Engineer: Let's start with the two chains. The target is a peptidase inhibitor from a Streptomyces species, possibly one domain of the full protein: MTFAVGGVMTTGTAASASTAGQADHGCESGWVCIYQGWEEWAASTPEHKYYRYGTYKFYNEFDIHMAFNNQTGGAKAYLCRNSNGTNCDKLLVADGVYSVNLTPYNSIKLTP
The binder is a nanobody, a single antibody domain, and this is the starting template: QVQLQESGGGLVQAGGSLRLSCATSTHNLSNYVMAWFRQAPGKEREFVAVLEWDDDITDYANSVKNRFTISRDNAKNTVYLQMNSLKPEDTAVYYCAAFEVLEGGGYLPGFDNWGQGTQVTVSS

Folding the sequences together gives this model.
């Protein structure tokens, strides 16, 4: 079982505090984050956050999402068509924000 | 640096319509993701609508879905926000923003350009 921290911070006060740090959009340095869409990206409310290198399975992630690779040291994140972290054809480079259709993807793999 | 100038704001009654325009200094809008944001008094700036460089990709804030439409005219280097069925809650300064798309389809946070905004006031 891969460990992933997912969720949306929904309290108004917490959302205001998160937007005060909007430079990282709720995706702290070293993390890779997935957002349901542009609204959640702008509101700094990621759906999922991943930290350690490894493969993290998606469960029913459909349609356009935002992905932010805020890892350090040029570390990479890949979207993979198989849930075991293979058949990876979309690279998310560090510091990059991407709008991606997640329907064909079943995992994300974080690497150095 | 792309320069952005919003226009078309004003006072309108609830239920009415307005069309905002964002004139851009670029001759190549396809290099940018274009978005509208708004800021009501005492609130943080919030997302309204986005049009990605591929015209088939748009997204909207839930509060404006089915009432607002973002579009562009590449010949005029202009982006529009058509606002229908306006509500008092839509009262805000509306900002146009541009996010330069990098090779490979991503963009860098913090390298965005903003207009000065246009006021929209919806009276009940």
């Amino acid at each position: 079982m891969t460990f992933a921290v997912g969720g949306v911070m929904t309290t108004g006060t917490a959302a205001s505090a998160s937007t005060a740090g909007q430079a990282d959009h709720g995706c702290e340095s070293g993390w890779v984050c997935i957002y349901q869409g542009w609204e959640e990206w702008a509101a700094s409310t990621p759906e999922h956050k991943y930290y350690r290198y490894g493969t993290y399975k998606f469960y029913n992630e459909f349609d356009i999402h935002m992905a932010f690779n805020n890892q350090t040291g040029g570390a990479k994140a890949y979207l993979c068509r198989n849930s075991n972290g293979t058949n990876c054809d979309k690279l998310l480079v560090a510091d990059g924000v991407y709008s991606v259709n997640l329907t064909p993807y079943n995992s994300i793999k974080l690497t150095p | 640096q792309v320069q952005l100038q919003e226009s078309g704001g004003g006072l309108v009654q609830a239920g009415g319509s307005l069309r905002l325009s964002c004139a851009t200094s670029t001759h190549n809008l396809s290099n940018y993701v274009m978005a509208w944001f708004r800021q009501a008094p005492g609130k943080e700036r919030e997302f309204v609508a986005v049009l990605e460089w591929d015209d088939d990709i748009t997204d909207y804030a839930n509060s404006v879905k089915n009432r607002f439409t973002i579009s562009r005219d590449n010949a005029k280097n202009t982006v529009y926000l058509q606002m229908n069925s306006l509500k008092p809650e839509d009262t805000a300064v509306y900002y146009c923003a541009a996010f330069e798309v990098l090779e490979g389809g991503g963009y860098l946070p913090g390298f965005d350009n903003w207009g000065q905004g246009t006021q929209v006031t919806v009276s009940s």

Analyst: Both are numbered sequentially along the chain, not by an antibody scheme. The structures and outcomes we discuss are all computed; they are plausible, but no experiment has confirmed them.

Engineer: What does the site look like?

Analyst: Its centre is the target's Trp38, on a helix with Glu39, Trp41 and Ala42. Beside it run strands carrying Ile64, Met66, Phe68, Asp95, Val97, Tyr98 and Ser99, and loops add Ala23, Asp24, His25 and Asn70. In the starting model, the binder's Val33, Phe47, Val50, Phe99 and Tyr107 all pack against Trp38. Glu52 hydrogen-bonds to Trp38 and Ser99, and the long CDR3 loop covers the strands.

Engineer: Round 1 makes two substitutions in CDR3, Gly104 to Asn and Gly105 to Tyr. Gly104's backbone hydrogen-bonds to the target's Lys90, while Gly105 only grazes Tyr98. Is it correct to say that this variant outperforms the template?

Analyst: Incorrect; it is predicted to underperform, so the template stays. The binder shifts, the Lys90 hydrogen bond disappears, and both new side chains make only marginal contacts. Side chains added where glycine had none may disturb the loop's fit, though the pair can't be separated.

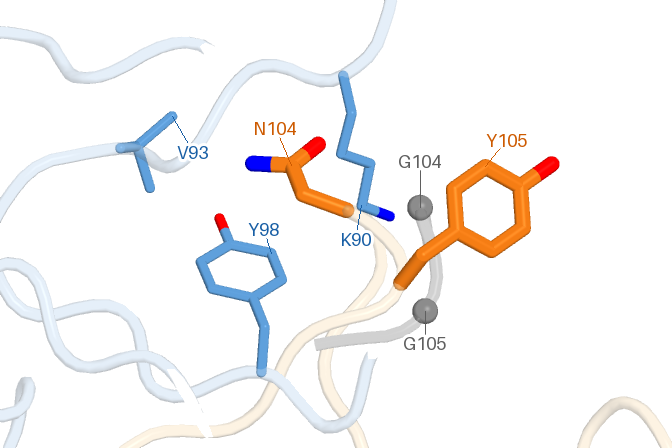
Gly104 to Asn and Gly105 to Tyr, near the target's Lys90, Val93 and Tyr98; old side chains are gray, new ones orange and target residues blue. These views use one predicted model apiece and draw its polar contacts as dashes; some don't hold up in repeat predictions, and the text doesn't count them.

Engineer: Round 2 pairs Asp59 to Ser in CDR2 with Glu103 to Pro in CDR3. Asp59 lies at the edge of the target's Trp38, and Glu103 has no lasting contact. Statement: this would impair recognition of the target. True?

Analyst: Not true; recognition is predicted to improve, and both substitutions enter the template. Yet the contacts hardly change: Ser59 still only brushes Trp38, and Pro103 touches nothing steadily. Removing two negative charges may help, but the contacts don't show how, or which substitution matters.

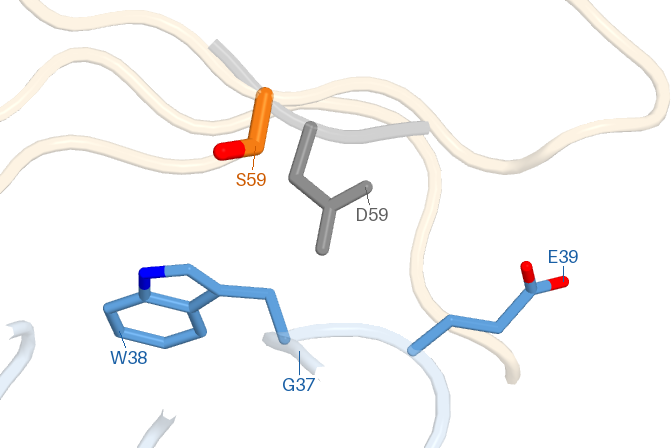
Asp59 to Ser, with the target's Gly37, Trp38 and Glu39.

Engineer: Round 3 changes two CDR3 aromatics, Phe99 to Tyr and Tyr107 to Ser. Phe99 packs on the target's Trp38. Tyr107 packs on Trp38, Met66 and Val97, and pairs with Val97 backbone to backbone. Is the variant predicted to be an improvement on the template?

Analyst: No, a large step backward in the predictions, and the template is kept. The model can't place this variant reliably, so there are no new contacts to interpret. Serine is far smaller than tyrosine and has no ring to cover Trp38, which may be part of the cost.

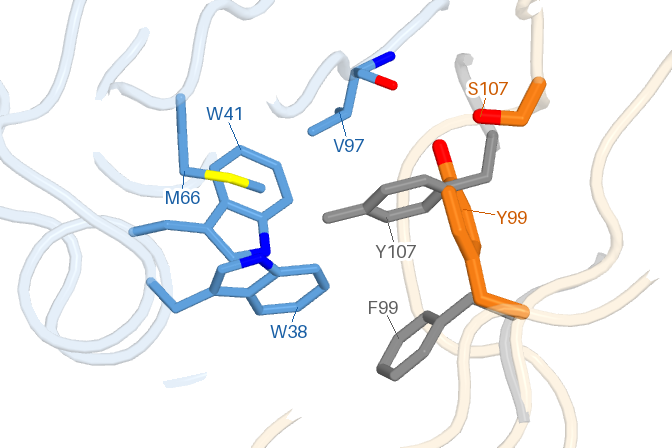
Phe99 to Tyr and Tyr107 to Ser, laid onto the earlier design's pose, with the target's Trp38, Trp41, Met66 and Val97.

Engineer: Round 4 takes Leu102 to Tyr and Asp112 to Asn, both in CDR3. Neither old residue has a steady contact with the target. Is it correct to say that this variant outperforms the template?

Analyst: Incorrect; it is expected to underperform, and the template is unchanged. Tyr102 and Asn112 don't make steady contacts either, so the interface offers no explanation. An effect within the binder's own loop is possible, but nothing here demonstrates it.

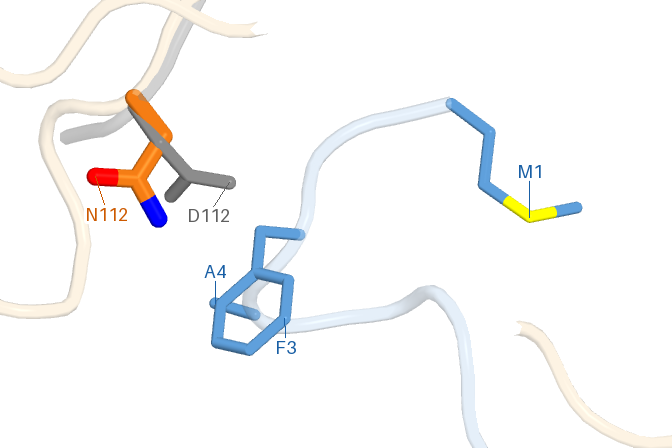
Asp112 to Asn, with the target's Met1, Phe3 and Ala4.

Engineer: Round 5 returns Ser59 to Asp and changes Leu102 to Phe. Ser59 lightly touches the target's Trp38; Leu102 has no steady contact. Statement: this would impair recognition of the target. True?

Analyst: True, recognition is predicted to be impaired, and Ser59 and Leu102 stay. Asp59 still only skims Trp38, while Phe102 gains slight contacts with Val93, Gly96 and Tyr98. An acidic group beside an aromatic surface may be a poor match, which would agree with round 2, but Phe102 could equally be responsible.

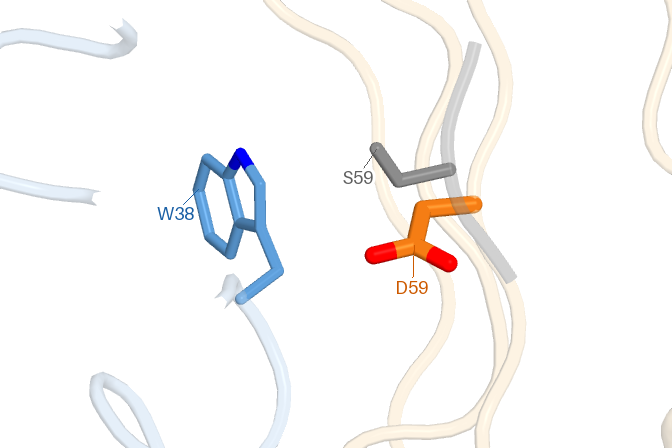
Ser59 to Asp, with the target's Trp38.

Engineer: Round 6 is a single substitution, Leu108 to Gln in CDR3. Leu108 packs against the target's Asp95. Is the variant predicted to be an improvement on the template?

Analyst: No, roughly equal in the predictions, so Leu108 is retained. Gln108 loses most of the contact with Asp95 at no visible cost. Leucine can't offer a charged aspartate more than loose packing, so there was perhaps little to lose.

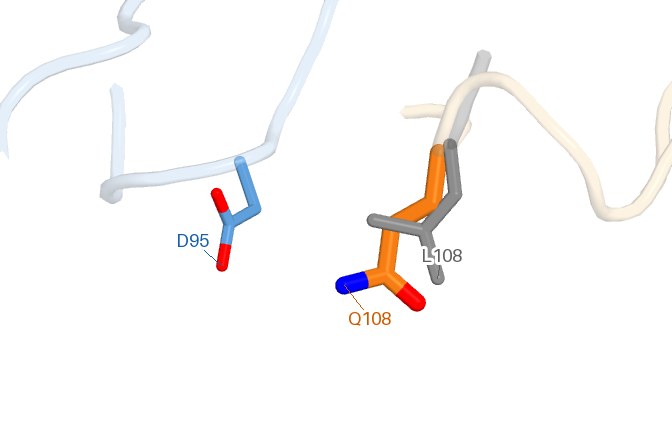
Leu108 to Gln, with the target's Asp95.

Engineer: Round 7 tries Phe99 to Tyr by itself. Phe99 still packs on the target's Trp38. Is it correct to say that this variant outperforms the template?

Analyst: Incorrect; it is predicted to underperform, and Phe99 remains. Tyr99 keeps the packing on Trp38, and Ser59 now packs there too, so lost contact is not the explanation. The added hydroxyl may be unwelcome in a greasy setting. This loss is smaller than round 3's, which suggests that Tyr107 to Ser did further damage there.

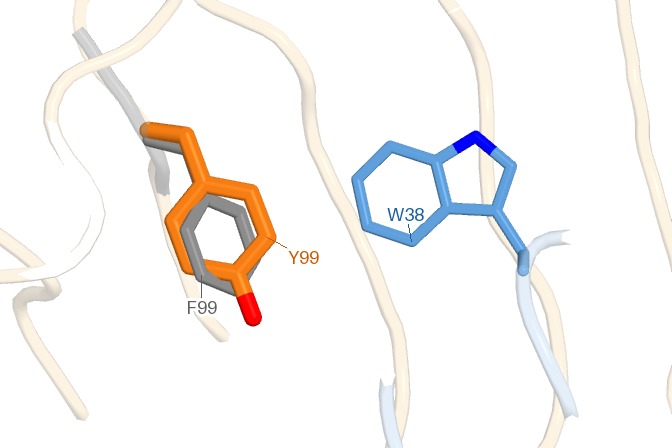
Phe99 to Tyr, the old binder laid onto the new pose, with the target's Trp38.

Engineer: Round 8 puts serine at two CDR3 positions, Leu102 to Ser and Gly105 to Ser. Leu102 has no steady contact, and Gly105 slightly touches the target's Tyr98. Statement: this would impair recognition of the target. True?

Analyst: True, the model expects impaired recognition, and the template stands. Ser105 lies near Lys90 and Tyr98 without a firm contact, and Ser102 has none. The binder shifts: Phe111 gains packing on Trp38 and Trp41, and Tyr107 on Tyr98, but Phe99 leaves Trp38, Phe37 leaves Ala42, and Gly104 loses its bond to Lys90. The likeliest reading is that the new contacts don't repay the lost ones.

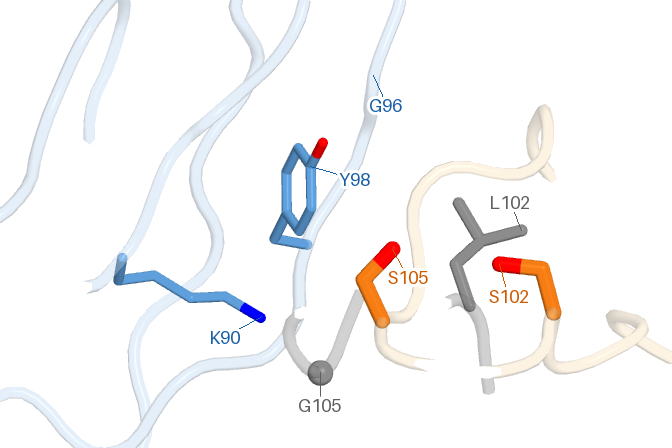
Leu102 to Ser and Gly105 to Ser, with the target's Lys90, Gly96 and Tyr98.

Engineer: Round 9 combines Tyr107 to Asn with Leu108 to Ile. Tyr107 covers the target's Trp38, Met66 and Val97 and pairs with Val97's backbone; Leu108 packs on Asp95. Is the variant predicted to be an improvement on the template?

Analyst: No, a large predicted step backward, and neither substitution is kept. Asn107 only grazes Asp95, Gly96 and Val97. Ile108 packs on Val97, but Pro109 loses Phe68 and Val97, and Gly104 loses Lys90. Asparagine is small and polar, so it probably can't replace tyrosine's broad ring over Trp38.

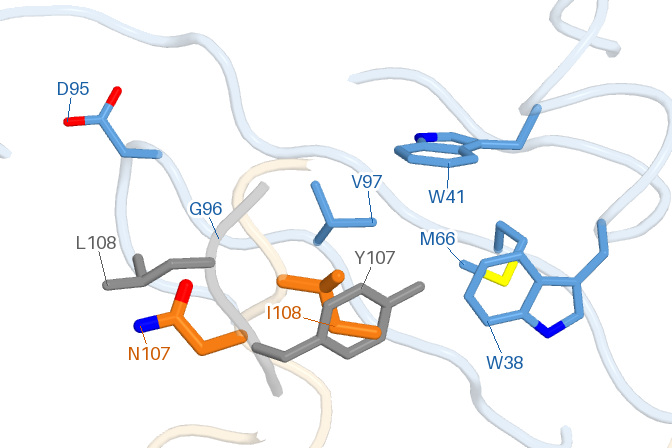
Tyr107 to Asn and Leu108 to Ile, with the target's Trp38, Trp41, Met66, Asp95, Gly96 and Val97.

Engineer: Round 10 tries Tyr107 to Arg, together with Asp112 to Gly. Tyr107 has the same contacts as before, and Asp112 has no steady one. Is it correct to say that this variant outperforms the template?

Analyst: Incorrect; it is predicted to underperform by a wide margin, and the template holds. The model again gives no dependable placement, so the new contacts can't be read. Arginine is long enough to reach the site but brings a positive charge instead of an aromatic ring, a doubtful exchange among Trp38, Met66 and Val97.

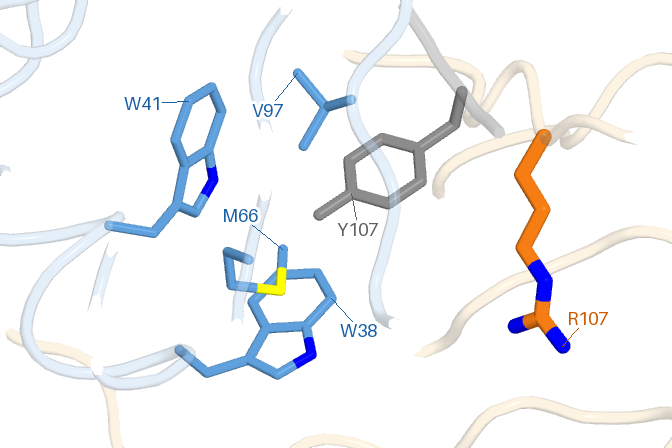
Tyr107 to Arg, laid onto the earlier design's pose, with the target's Trp38, Trp41, Met66 and Val97.

Engineer: Round 11 pairs Phe99 to Lys with Gly106 to Leu. Phe99 packs on the target's Trp38, and Gly106 slightly touches Val97 and Tyr98. Statement: this would impair recognition of the target. True?

Analyst: True, recognition is predicted to be impaired, and the template stays. Leu106 gains packing on Val93, Gly96 and Tyr98, and Phe47, Ser59 and Phe111 also pick up contacts as the binder shifts. But Lys99 has no steady contact, and Leu108 leaves Asp95. Losing the aromatic ring at 99 is a plausible cause, though not an isolated one.

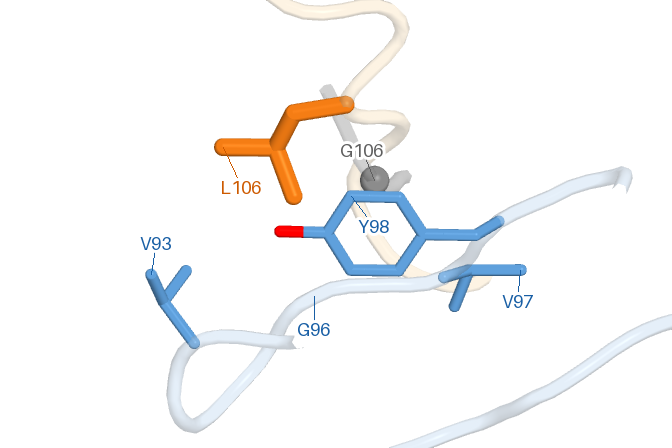
Gly106 to Leu, with the target's Val93, Gly96, Val97 and Tyr98.

Engineer: Round 12 is Pro109 to Lys alone. Pro109 packs on the target's Trp41, Phe68 and Val97. Is the variant predicted to be an improvement on the template?

Analyst: Yes, a predicted improvement, and Lys109 joins the template. It forms a salt bridge with Asp95, hydrogen-bonds to Asn70 and still packs on Phe68. Its backbone also pairs with Asp95's, and Tyr107 gains a hydrogen bond to Trp41. A positive charge facing a negative one is the likely benefit.

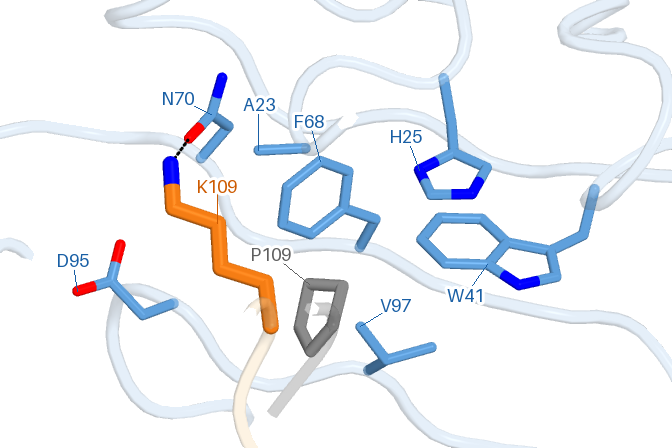
Pro109 to Lys, with the target's Ala23, His25, Trp41, Phe68, Asn70, Asp95 and Val97.

Engineer: Round 13 changes Asp56 to Gly in CDR2. Asp56 makes no steady contact. Is it correct to say that this variant outperforms the template?

Analyst: Incorrect; predicted performance is on par, and Asp56 stays. Gly56 makes no steady contact either, which fits a position that plays little part in the interface.

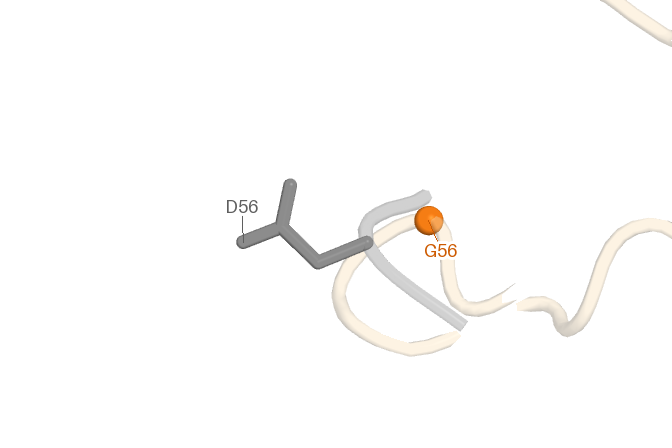
Asp56 to Gly, the old binder laid onto the new pose, with no target residue close enough to be drawn.

Engineer: Round 14 makes neighbouring substitutions, Leu108 to Pro and Lys109 to Arg. Leu108 packs on the target's Asp95; Lys109 holds its salt bridge there, its bond to Asn70 and its packing on Phe68. Statement: this would impair recognition of the target. True?

Analyst: Not true; recognition is predicted to improve, and both are carried forward. Arg109 keeps Asp95, Asn70 and Phe68, packs on Ala23, and adds a side-chain hydrogen bond to Ala23's backbone and one from its own backbone to His25. Pro108 only grazes Trp41 and Val97. As the binder shifts, Ile57 reaches Ile64, Ser59 packs on Trp38 and Tyr107 on Ser99, while the bonds from Gly104 to Lys90 and Tyr107 to Trp41 are lost. Arginine's larger charged group may allow the extra bonds, but Pro108's share is unknown.

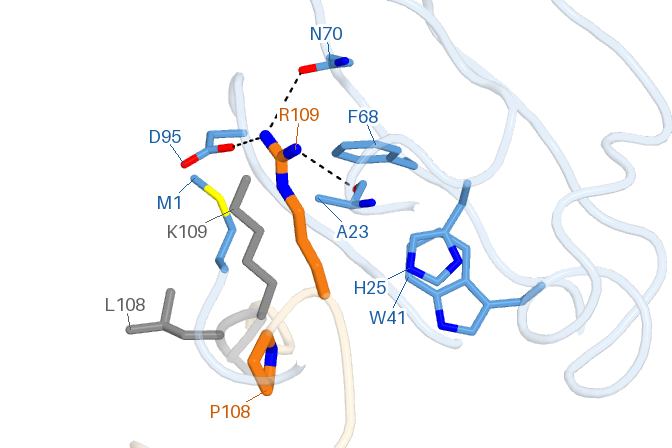
Leu108 to Pro and Lys109 to Arg, the old binder laid onto the new pose, with the target's Met1, Ala23, His25, Trp41, Phe68, Asn70 and Asp95.

Engineer: Round 15 installs two glutamines, Glu52 to Gln in CDR2 and Phe111 to Gln in CDR3. Glu52 hydrogen-bonds to the target's Trp38 and Ser99 and packs on Trp38; Phe111 packs there as well. Is the variant predicted to be an improvement on the template?

Analyst: No, a large predicted step backward, and both old residues stay. Gln52 keeps only the Ser99 bond, and Gln111 has no steady contact. Ser59 also leaves Trp38, and Arg109 loses His25, though Phe99 gains Trp41. Glutamine lacks glutamate's charge and phenylalanine's ring, so either change could weaken the hold on Trp38.

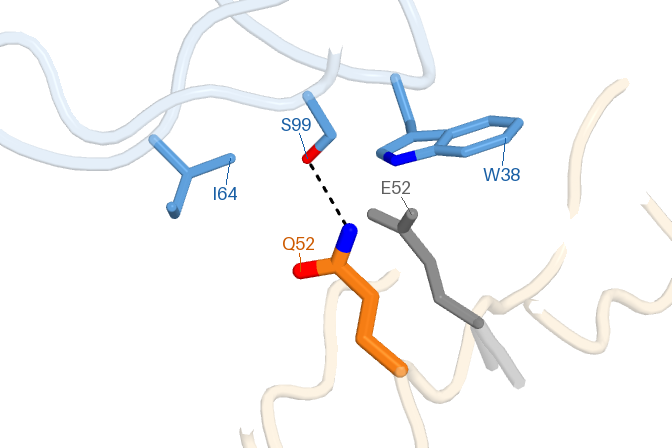
Glu52 to Gln, with the target's Trp38, Ile64 and Ser99.

Engineer: Round 16 takes Gly106 to Arg and Pro108 back to Leu. Gly106 slightly touches the target's Val97 and Tyr98, and Pro108 grazes Trp41 and Val97. Is it correct to say that this variant outperforms the template?

Analyst: Incorrect; it is predicted to underperform, so Gly106 and Pro108 remain. Arg106 packs on Val93, Gly96 and Tyr98, and Gly104 regains Lys90, but Leu108 has no steady contact. Glu52 and Ser59 lose their packing on Trp38, and Ile57 leaves Ile64. A bulky residue at 106 may win local contacts at the expense of the rest, though the two changes aren't separated.

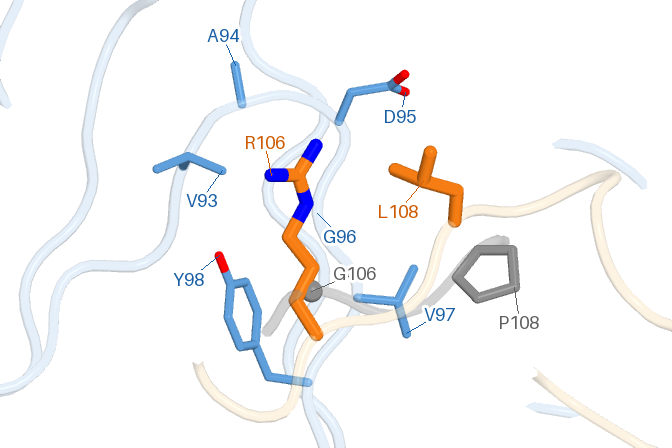
Gly106 to Arg and Pro108 to Leu, with the target's Val93, Ala94, Asp95, Gly96, Val97 and Tyr98.

Engineer: Round 17 combines Val50 to Thr in CDR2 with Gly110 to Ser in CDR3. Val50 packs on the target's Trp38; Gly110 has no steady contact. Statement: this would impair recognition of the target. True?

Analyst: True, the predictions show impaired recognition, and the template is unchanged. Thr50 still packs on Trp38 and Ser110 touches nothing steadily, but Glu52 loses both its bond to Trp38 and its packing there, and Ile57 leaves Ile64. Threonine's polar hydroxyl may suit this greasy spot less well than valine, but Ser110 could also contribute.

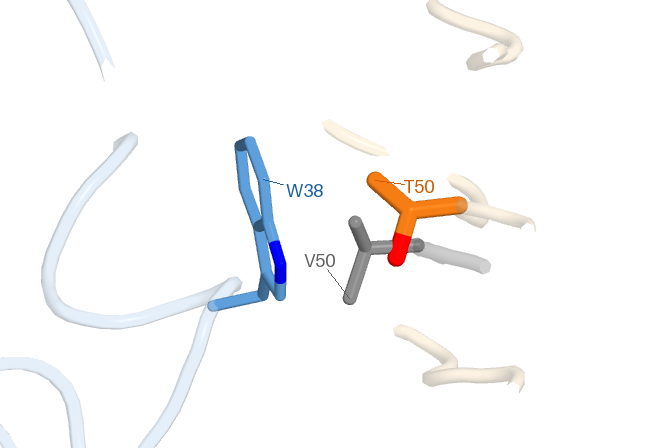
Val50 to Thr, with the target's Trp38.

Engineer: Which design stands at the end?

Analyst: The template from round 14, predicted to be far better than the start. It carries Asp59 to Ser, Glu103 to Pro, Leu108 to Pro and Pro109 to Arg: QVQLQESGGGLVQAGGSLRLSCATSTHNLSNYVMAWFRQAPGKEREFVAVLEWDDDITSYANSVKNRFTISRDNAKNTVYLQMNSLKPEDTAVYYCAAFEVLPGGGYPRGFDNWGQGTQVTVSS

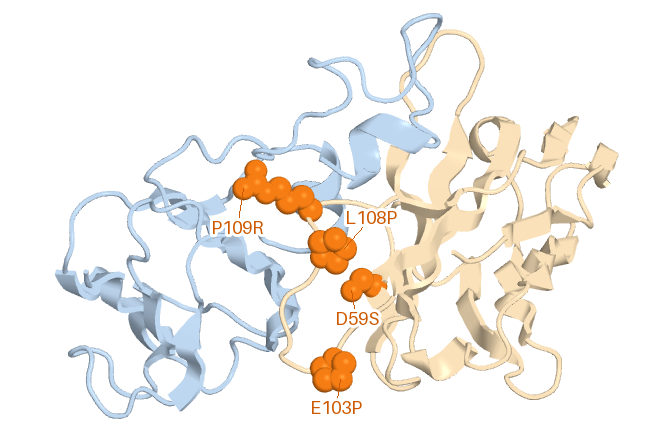
The whole final complex, target pale blue and binder pale orange, with the side chains that differ from the start as orange spheres.

Engineer: So what does this target want from a binder?

Analyst: First, the predictions favor a largely greasy, aromatic surface around the target's Trp38. The binder's Val33, Phe47, Val50, Phe99, Tyr107 and Phe111 supply it, with Glu52 adding hydrogen bonds. At 99 they favor phenylalanine: tyrosine alone does worse, and lysine does worse alongside another change. At 107 they favor tyrosine: serine, asparagine and arginine all come with large losses, though always in pairs.

Second, they favor a long, positively charged side chain at 109, facing the target's Asp95 and Asn70. Lysine helps by itself; arginine makes more bonds but arrives with Pro108.

Engineer: And what should be avoided?

Analyst: Filling the binder's glycines at 104, 105 and 106. Every variant that does so is predicted to be worse, even when residue 106 gains contacts, though each carries a second change. Keeping Glu52, Phe111 and Val50 is also the safer choice, with the same caveat.

Engineer: Where is there freedom?

Analyst: Position 56 tolerates glycine, and 108 tolerates glutamine in the setting where it was tried. Ser59 and Pro103 are favored as a pair, for reasons the contacts don't reveal. Changes at 102 and 112 appear only in losing pairs, so leaving them alone is prudent, not proven necessary.